The starting design was a 113-residue nanobody set against a largely helical surface of a plasmid partition protein from Borreliaceae. All structures and outcomes here come from computational prediction, and none has been tested experimentally.

Target sequence: MRMIEGYSFYKVSEAQEILKNKFDYKITKSHLRYKLEVFECYIRIGNIMMIPEDFLKYLTLSLVLFKKNEKYKIEIKKEIKEKMPKFRELIKKG

Starting nanobody: DVQLVESGGGLVQPGGSLRLSCAASESLYNIHLIAWYRQGPGEQRELVAVIFSDGTTYYADSVKGRFTISRDNAKNMVYLLMSNLRPEDTAVYYCNRRNKPPWGQGTQVTVSS

Computed backbone of the complex, before any changes:
């Protein structure tokens, strides 16, 4: 876990534990990496994916969706794209 | 473990409003998200709205601008405020947190003149 100006960032293993314990979402690391690529909700530093805490909730949306509902995925990706520049700036400063 | 009980349905005229309630058997402080679903006669259940613990919401296109989901963690309640109701909103409405059994009995909303 890394904290910059009050915002938390997690490695994949840390995000997996938070999703399980806080959000009641049990997911394998390989499946989590897949979802991170689908939503593009991470910042890569070398070989490490860093996930802003604010984006973990979007990964949990699949718990309530039907498999065929791609519209929500598009809306989520748009929100992540709009918010991601802030987190990229924070990572550069830290 | 968490039981969700729907209420507040009824008969309403087109253009009318209705507020549905979803009562949780345990504290909502421990529940990350809750969603409303609906199922019309002979139809598959569909997602209507989602609310996260941080207040973030999502809506189906068919209800956006007309329905508002909200949560009151102190009262262990999630609400669906339905405005400008149309005949196609007629359905049994359910709240659930995983799109999986167990489902409650639901609450019937009928929009008819």
């Amino acid at each position: 876990m890394r904290m910059i100006e009050g915002y938390s960032f997690y490695k994949v293993s840390e995000a997996q534990e938070i999703l399980k314990n806080k959000f009641d979402y049990k997911i394998t690391k390989s499946h989590l990496r897949y979802k991170l690529e689908v939503f593009e909700c991470y910042i890569r530093i070398g070989n490490i994916m860093m996930i802003p805490e604010d984006f973990l909730k979007y990964l949990t949306l699949s718990l309530v969706l039907f498999k065929k509902n791609e519209k929500y995925k598009i809306e989520i990706k748009k929100e992540i794209k709009e918010k991601m520049p802030k987190f990229r700036e924070l990572i550069k400063k830290g | 473990d968490v039981q969700l009980v729907e209420s507040g349905g009824g008969l309403v005229q087109p253009g009318g409003s209705l507020r549905l309630s979803c009562a949780a058997s345990e504290s909502l402080y421990n529940i990350h998200l809750i969603a409303w679903y609906r199922q019309g006669p002979g139809e598959q259940r569909e997602l209507v709205a989602v609310i996260f613990s941080d207040g973030t919401t999502y809506y189906a296109d068919s209800v956006k601008g007309r329905f508002t989901i909200s949560r009151d963690n102190a009262k262990n309640m999630v609400y669906l405020l339905m405005s400008n109701l149309r005949p196609e909103d007629t359905a049994v409405y359910y709240c659930n947190r995983r799109n999986k059994p167990p489902w409650g009995q639901g609450t019937q909303v009928t929009v008819s003149s």

Residues are numbered sequentially along each chain, rather than by an antibody scheme. The binder's L33, A35, Y37, V50 and N99 gathered around the target's V64, while its F52 lay against K57 and L61. Salt bridges ringed this hydrophobic centre: binder D54 to target K57, D61 to K71, and both R97 and R98 to D24. Each round made substitutions in the template, the best design up to that point.

Round 1 tried Y59K in CDR2, where the tyrosine only grazed the target's K71 and Y72. The modelled interface improved, and the variant became the template. The lysine found no lasting partner, but next door the binder's Y58 moved its hydrogen bond from the target's E79 to E75, and binder T56 lost its bond to K57. Any benefit was probably indirect.

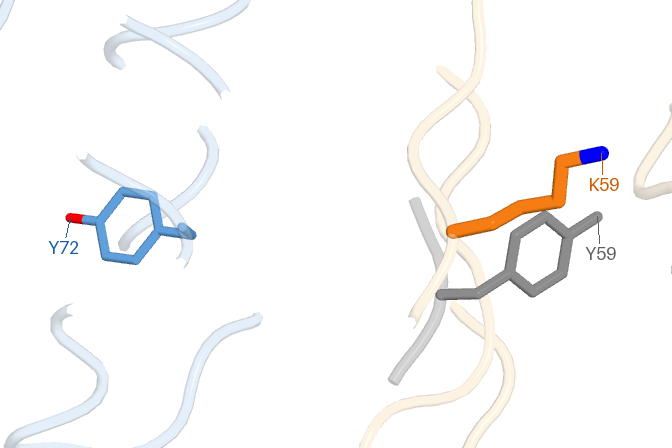
Y59K near the target's Y72, with the old side chain in gray, the new one in orange and target residues in blue. Dashes in these pictures mark polar contacts in a single prediction; the text counts only contacts that most of the models share.

Round 2 made F52Y, adding a hydroxyl to the CDR2 ring that rested on the target's K57 and L61. This variant was inferior by the score. The tyrosine kept those contacts, reached F23 and hydrogen-bonded to T60 and the K57 backbone, but the binder's H32 lost its hold on K57 and T60. The new bonds may have come at that neighbour's expense.

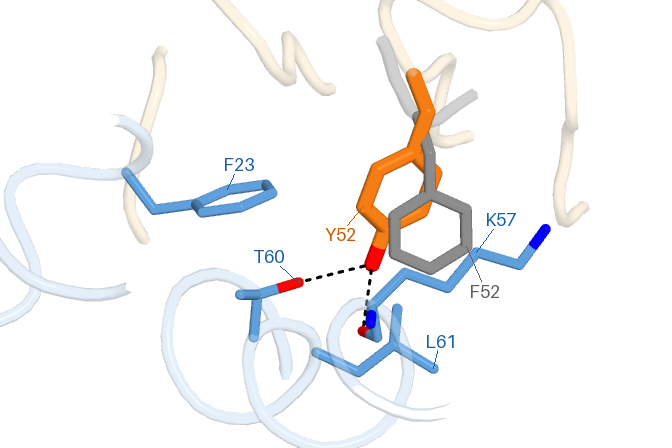
F52Y with the target's F23, K57, T60 and L61.

Round 3 paired two CDR3 substitutions, R97K/N99I. In the template, R97 just brushed the target's V64, while N99 packed on V64 and F66 and hydrogen-bonded to the L65 backbone. The modelled interface deteriorated. K97 remained peripheral, and I99 lay along target residues L63 to F66, with a backbone bond to L63 in place of the one to L65. Losing the asparagine's amide may have outweighed the added packing, though neither change was tried alone.

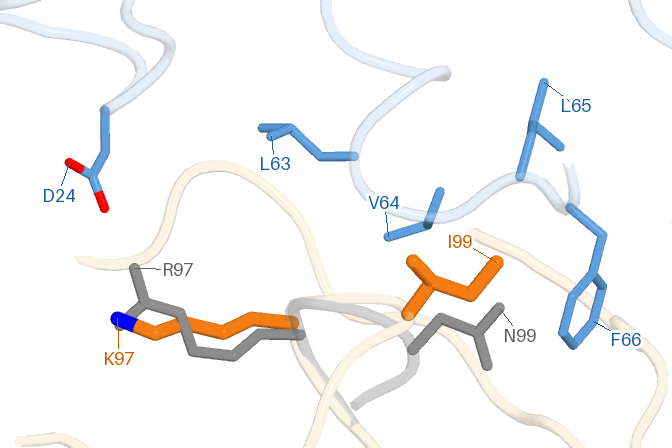
R97K/N99I with the target's D24 and L63 to F66.

In round 4, L33F/N99D altered a CDR1 leucine touching the target's T60 and V64, along with the same CDR3 asparagine. The modelled interface deteriorated sharply, and no reliable placement of the binder emerged. A bulkier ring could have crowded the centre, and aspartate cannot donate a hydrogen bond as asparagine does, but this pair could not separate the two effects.

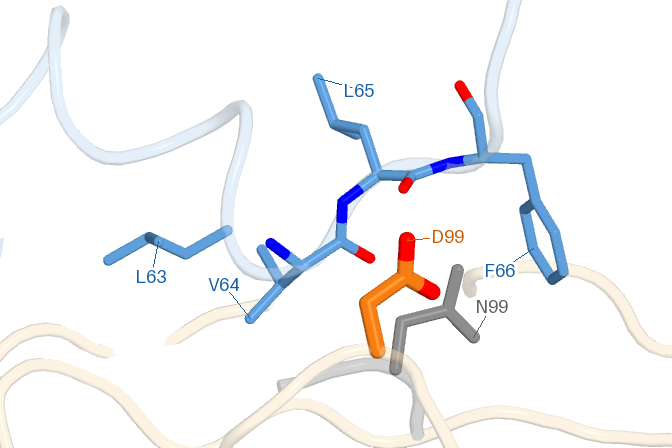
N99D laid onto the earlier design's pose, beside the target's L63 to F66.

Round 5 tested H32W/R98K. The CDR1 histidine packed on the target's F23, K57 and T60, hydrogen-bonding to the last, and R98 held D24 through a salt bridge and a backbone bond while touching L63. By the score, the result was far inferior. W32 spread onto I18, K22 and L56, and K98 kept the salt bridge but lost the backbone bond. The whole binder shifted, its L33 leaving V64 for F23 and L65. The large indole may have forced that move, although the lysine could share responsibility.

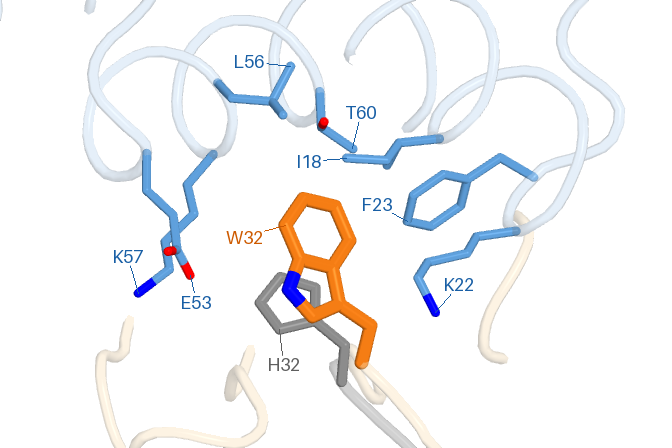
H32W, with the old binder laid onto the new pose, among target residues including K22, F23, K57 and T60.

Round 6 introduced D54T in CDR2, replacing the aspartate that formed a salt bridge with the target's K57. A steep deterioration of the modelled interface followed, with no dependable pose. Threonine is polar but uncharged, which suggests that pairing with the lysine's charge helped fix the binder in place.

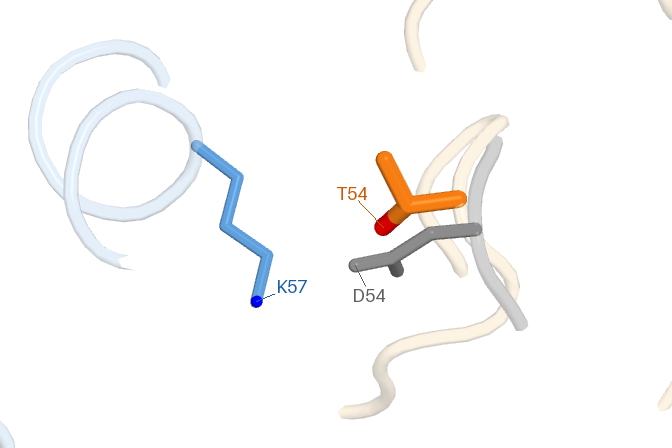
D54T laid onto the earlier design's pose, next to the target's K57.

Round 7 took L33F by itself, changing the leucine that sat on the target's T60 and V64. The variant scored as far inferior and could not be docked with confidence. This substitution was therefore enough to account for round 4, leaving the effect of N99D unknown. A rigid ring apparently did not fit where the leucine had.

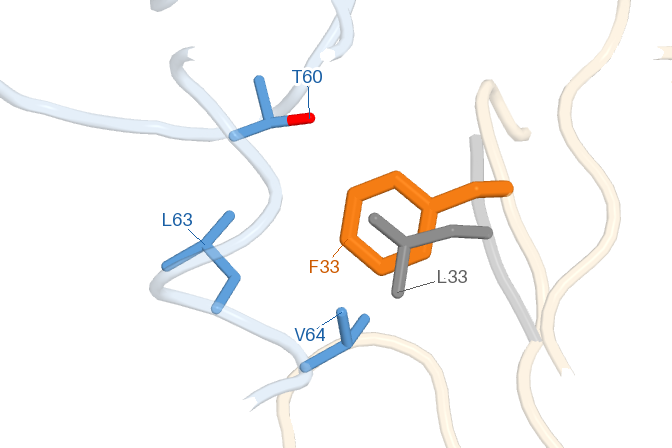
L33F with the target's T60, L63 and V64.

Round 8 combined H32E/Y58W. H32 still touched the target's F23, K57 and T60, while the binder's Y58, in CDR2, packed on L61 and Y72 and hydrogen-bonded to E75. The modelled interface improved, giving a new template. W58 lay against the target's own Y58, L61, F66, Y72 and I76 and hydrogen-bonded to E79, while E32 rested on K22 and F23.

The pose moved too: binder L33 traded V64 for F23 and L65, A35 and Y37 lost contacts with V64, and E46 gained a salt bridge to K71. An indole suits a broad hydrophobic patch with an acidic rim, and glutamate suits the vicinity of a lysine, so either substitution could have helped. A similar shift in round 5 suggests that the movement alone was not enough.

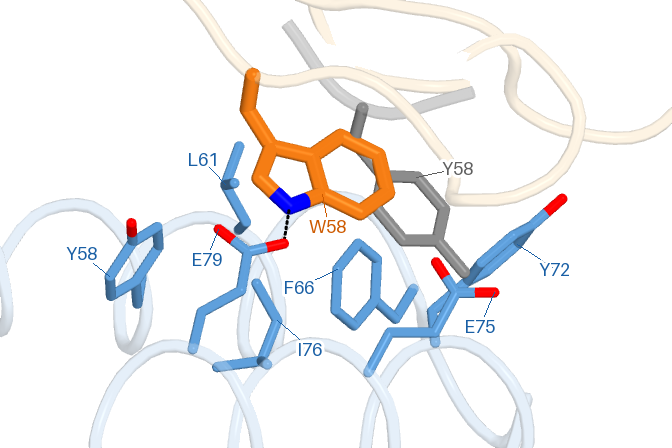
Y58W with the target's Y58, L61, F66, Y72, E75, I76 and E79.

Round 9 restored the original tyrosine with K59Y, at a point where the lysine made only faint contact with the target's E79. The modelled interface deteriorated badly. Y59 had no steady partner, yet the binder's L33 and Y37 returned to V64 and its L47 left F66. Position 59 seemed to influence how the binder sat, perhaps through a positive charge near the target's glutamates.

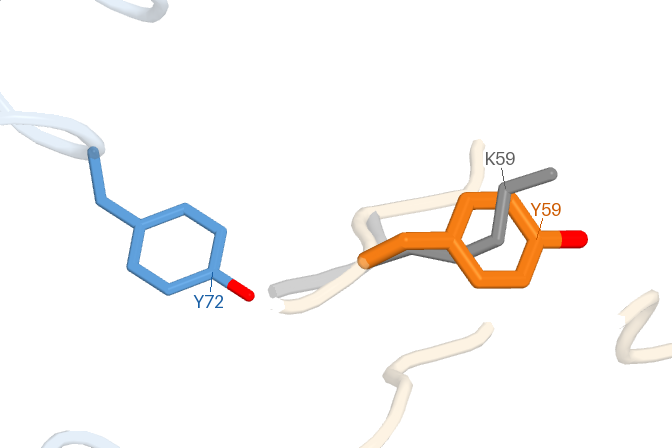
K59Y near the target's Y72, with the old binder laid onto the new pose.

In round 10, T56Q lengthened a CDR2 residue that by now both packed on and hydrogen-bonded to the target's K57. The score was essentially unchanged, and the template stayed. Glutamine preserved both contacts and added a hydrogen bond to the target's D54. That bond may have been worth little at an edge where water competes.

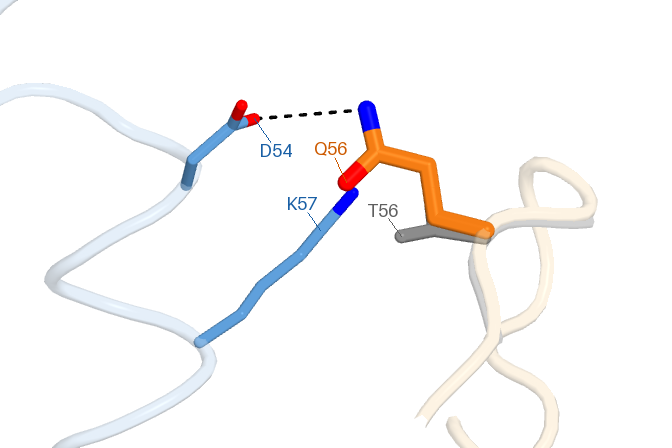
T56Q with the target's D54 and K57.

Round 11 made Y29F, removing the hydroxyl from a CDR1 residue with no steady target contact. The variant proved inferior by the score. F29 was equally detached, but the binder's A35 and Y37 settled back on V64 while L33 left F23 and L65. Nothing in position 29's own contacts explained this.

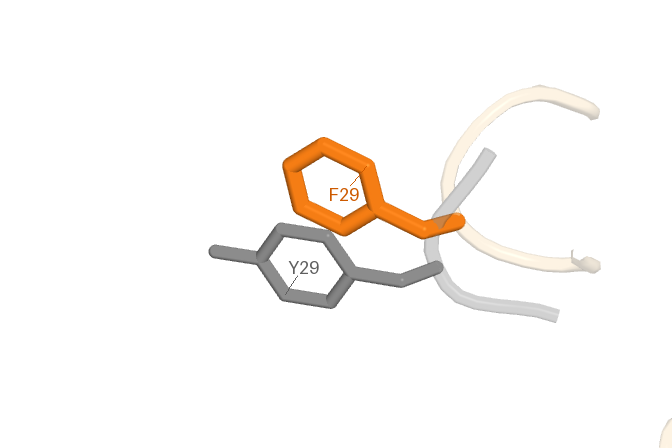
Y29F, with no target residue close enough to be drawn.

Round 12 applied L33F/V50I/F52R/D54F. The three original hydrophobic residues together covered the target's F23, K57, L61 and L65, and binder D54 paired with K57 despite lying near E53. The modelled interface deteriorated severely, leaving no credible pose. Likely causes included the ring at 33, the lost salt bridge and an arginine placed beside the target's lysine, but none could be singled out.

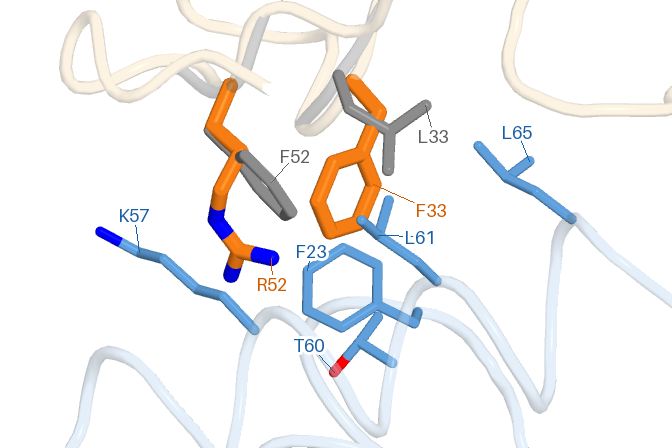
F52R and L33F laid onto the earlier design's pose, with the target's F23, K57, T60, L61 and L65.

Round 13 brought E32T/F52Y/D54L/N99H. E32 had touched the target's K22 and F23, F52 had touched F23, K57 and L61, D54 had paired with K57, and N99 had packed and hydrogen-bonded at L65 and K67. The design was far inferior by the score, and its placement was uncertain. Removing the charge at binder position 54 was a plausible cause, given round 6, though the other three changes may have contributed.

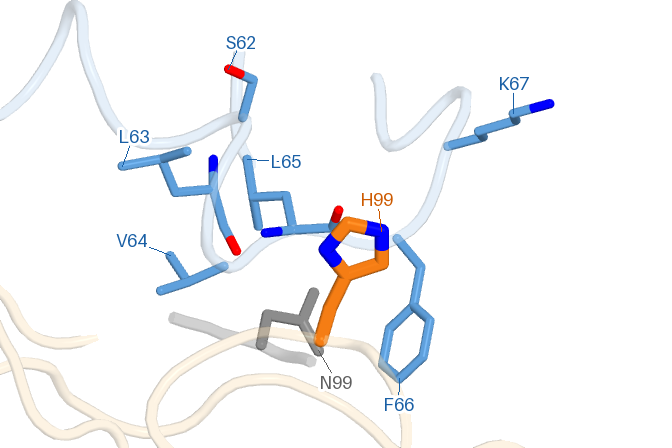
N99H beside the target's S62 to K67.

Round 14 tested T56S/K59Y, changing the threonine on the target's K57 and the lysine that skimmed E79. The modelled interface deteriorated markedly. Serine kept the hydrogen bond to K57 without the packing, and Y59 only grazed E75. The binder's L33 and L47 lost the same contacts as in round 9, making the tyrosine the likelier cause.

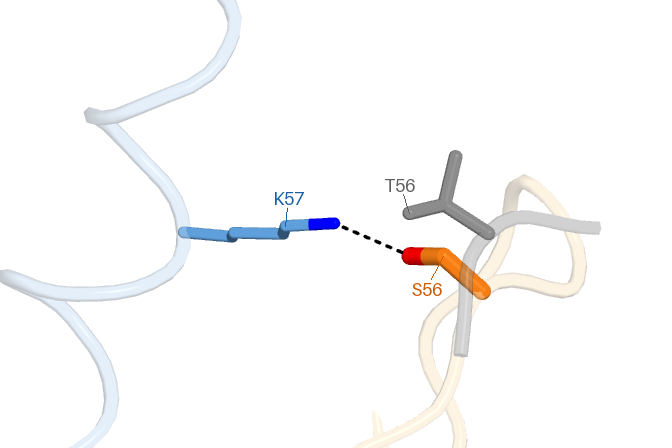
T56S next to the target's K57.

Round 15 made L28I/I34L/T56S/K100E. Of these binder residues, two in CDR1 and one in CDR3 had no steady target contact, and only T56 engaged the target, at K57. The variant was superior by the score and became the template. S56 kept the hydrogen bond, the other three stayed out of contact, and binder L33 added V64 to its partners. Subtle loop adjustments may have helped, but the contacts did not reveal which substitution mattered.

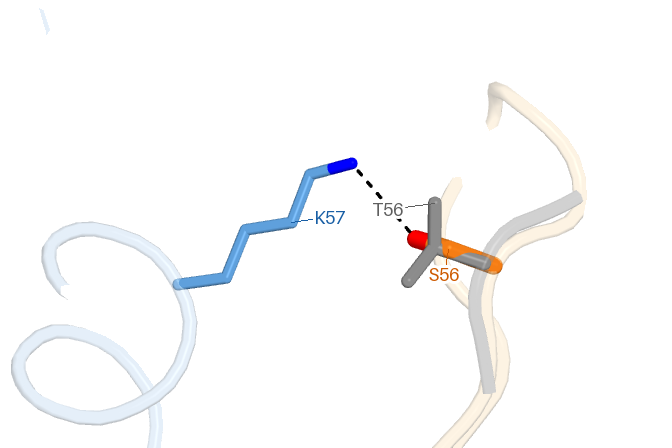
T56S with the target's K57.

Round 16 tried L33R on the leucine now nestled among the target's F23, V64 and L65. The modelled interface suffered a large deterioration. Arginine reached the backbone of F23 and D24 and packed on T60, while binder E32, L47 and V50 lost contacts with K22, F66 and L65, respectively. Its hydrogen bonds evidently did not make up for leaving the hydrophobic site.

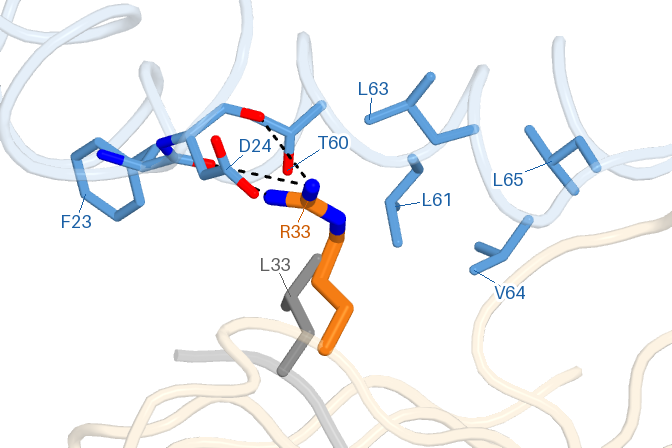
L33R with target residues including F23, D24, T60, V64 and L65.

Round 17 tested E32H/W58F, changing the glutamate on the target's K22 and F23 and the tryptophan spanning the patch from L61 to E79. This design was inferior by the score. H32 touched the same residues as the glutamate, whereas F58 lost the packing on Y72 and the hydrogen bond to E79. That pointed toward the smaller ring, although the lost charge at 32 could also have counted.

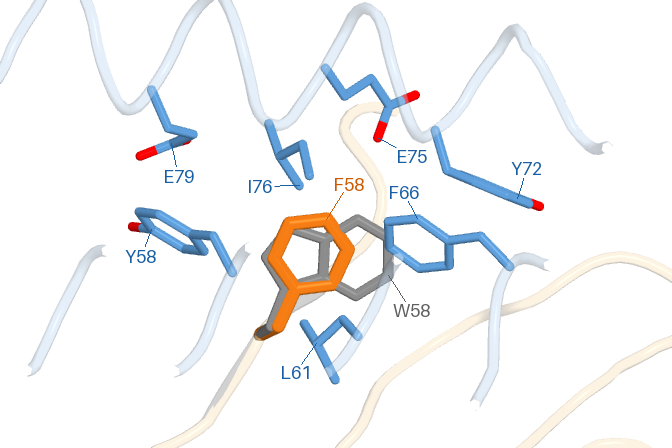
W58F with the target's Y58, L61, F66, Y72, E75, I76 and E79.

The best design overall was the round 15 template, carrying L28I/H32E/I34L/T56S/Y58W/Y59K/K100E. It was far superior to the start by the score, and its interface was predicted with confidence.

Final nanobody: DVQLVESGGGLVQPGGSLRLSCAASESIYNIELLAWYRQGPGEQRELVAVIFSDGSTWKADSVKGRFTISRDNAKNMVYLLMSNLRPEDTAVYYCNRRNEPPWGQGTQVTVSS

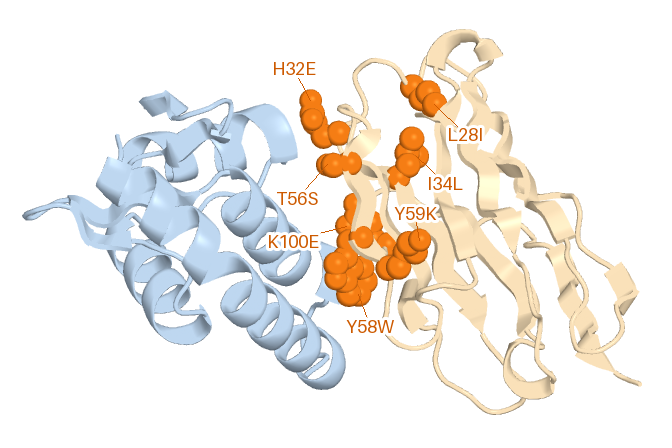
The final complex, with the target in pale blue, the binder in pale orange and side chains that differ from the start as orange spheres.

For this target, the predictions favored a closely fitted hydrophobic centre. Binder L33, V50 and F52 covered the target's F23, L61, V64 and L65, while L47 and a tryptophan at 58 covered F66 and Y72, the indole also reaching I76 and E79. Around them, the preferred arrangement had an aspartate at binder position 54 and a hydrogen-bonding residue at 56 facing K57, plus an asparagine at 99 against the L65 backbone. Lysine was favored at 59 despite scant contact, and glutamate at 32 only in company with W58. Framework residues E46, D61 and K64 added salt bridges to the target's K71, K78 and E79, but were never varied.

The predictions argued against a ring or an arginine at binder position 33, an uncharged residue at 54, and tyrosine at 52 or 59. They also cautioned against counting on extra hydrogen bonds, which brought no gain when they sat at the edge or came at the cost of packing nearby.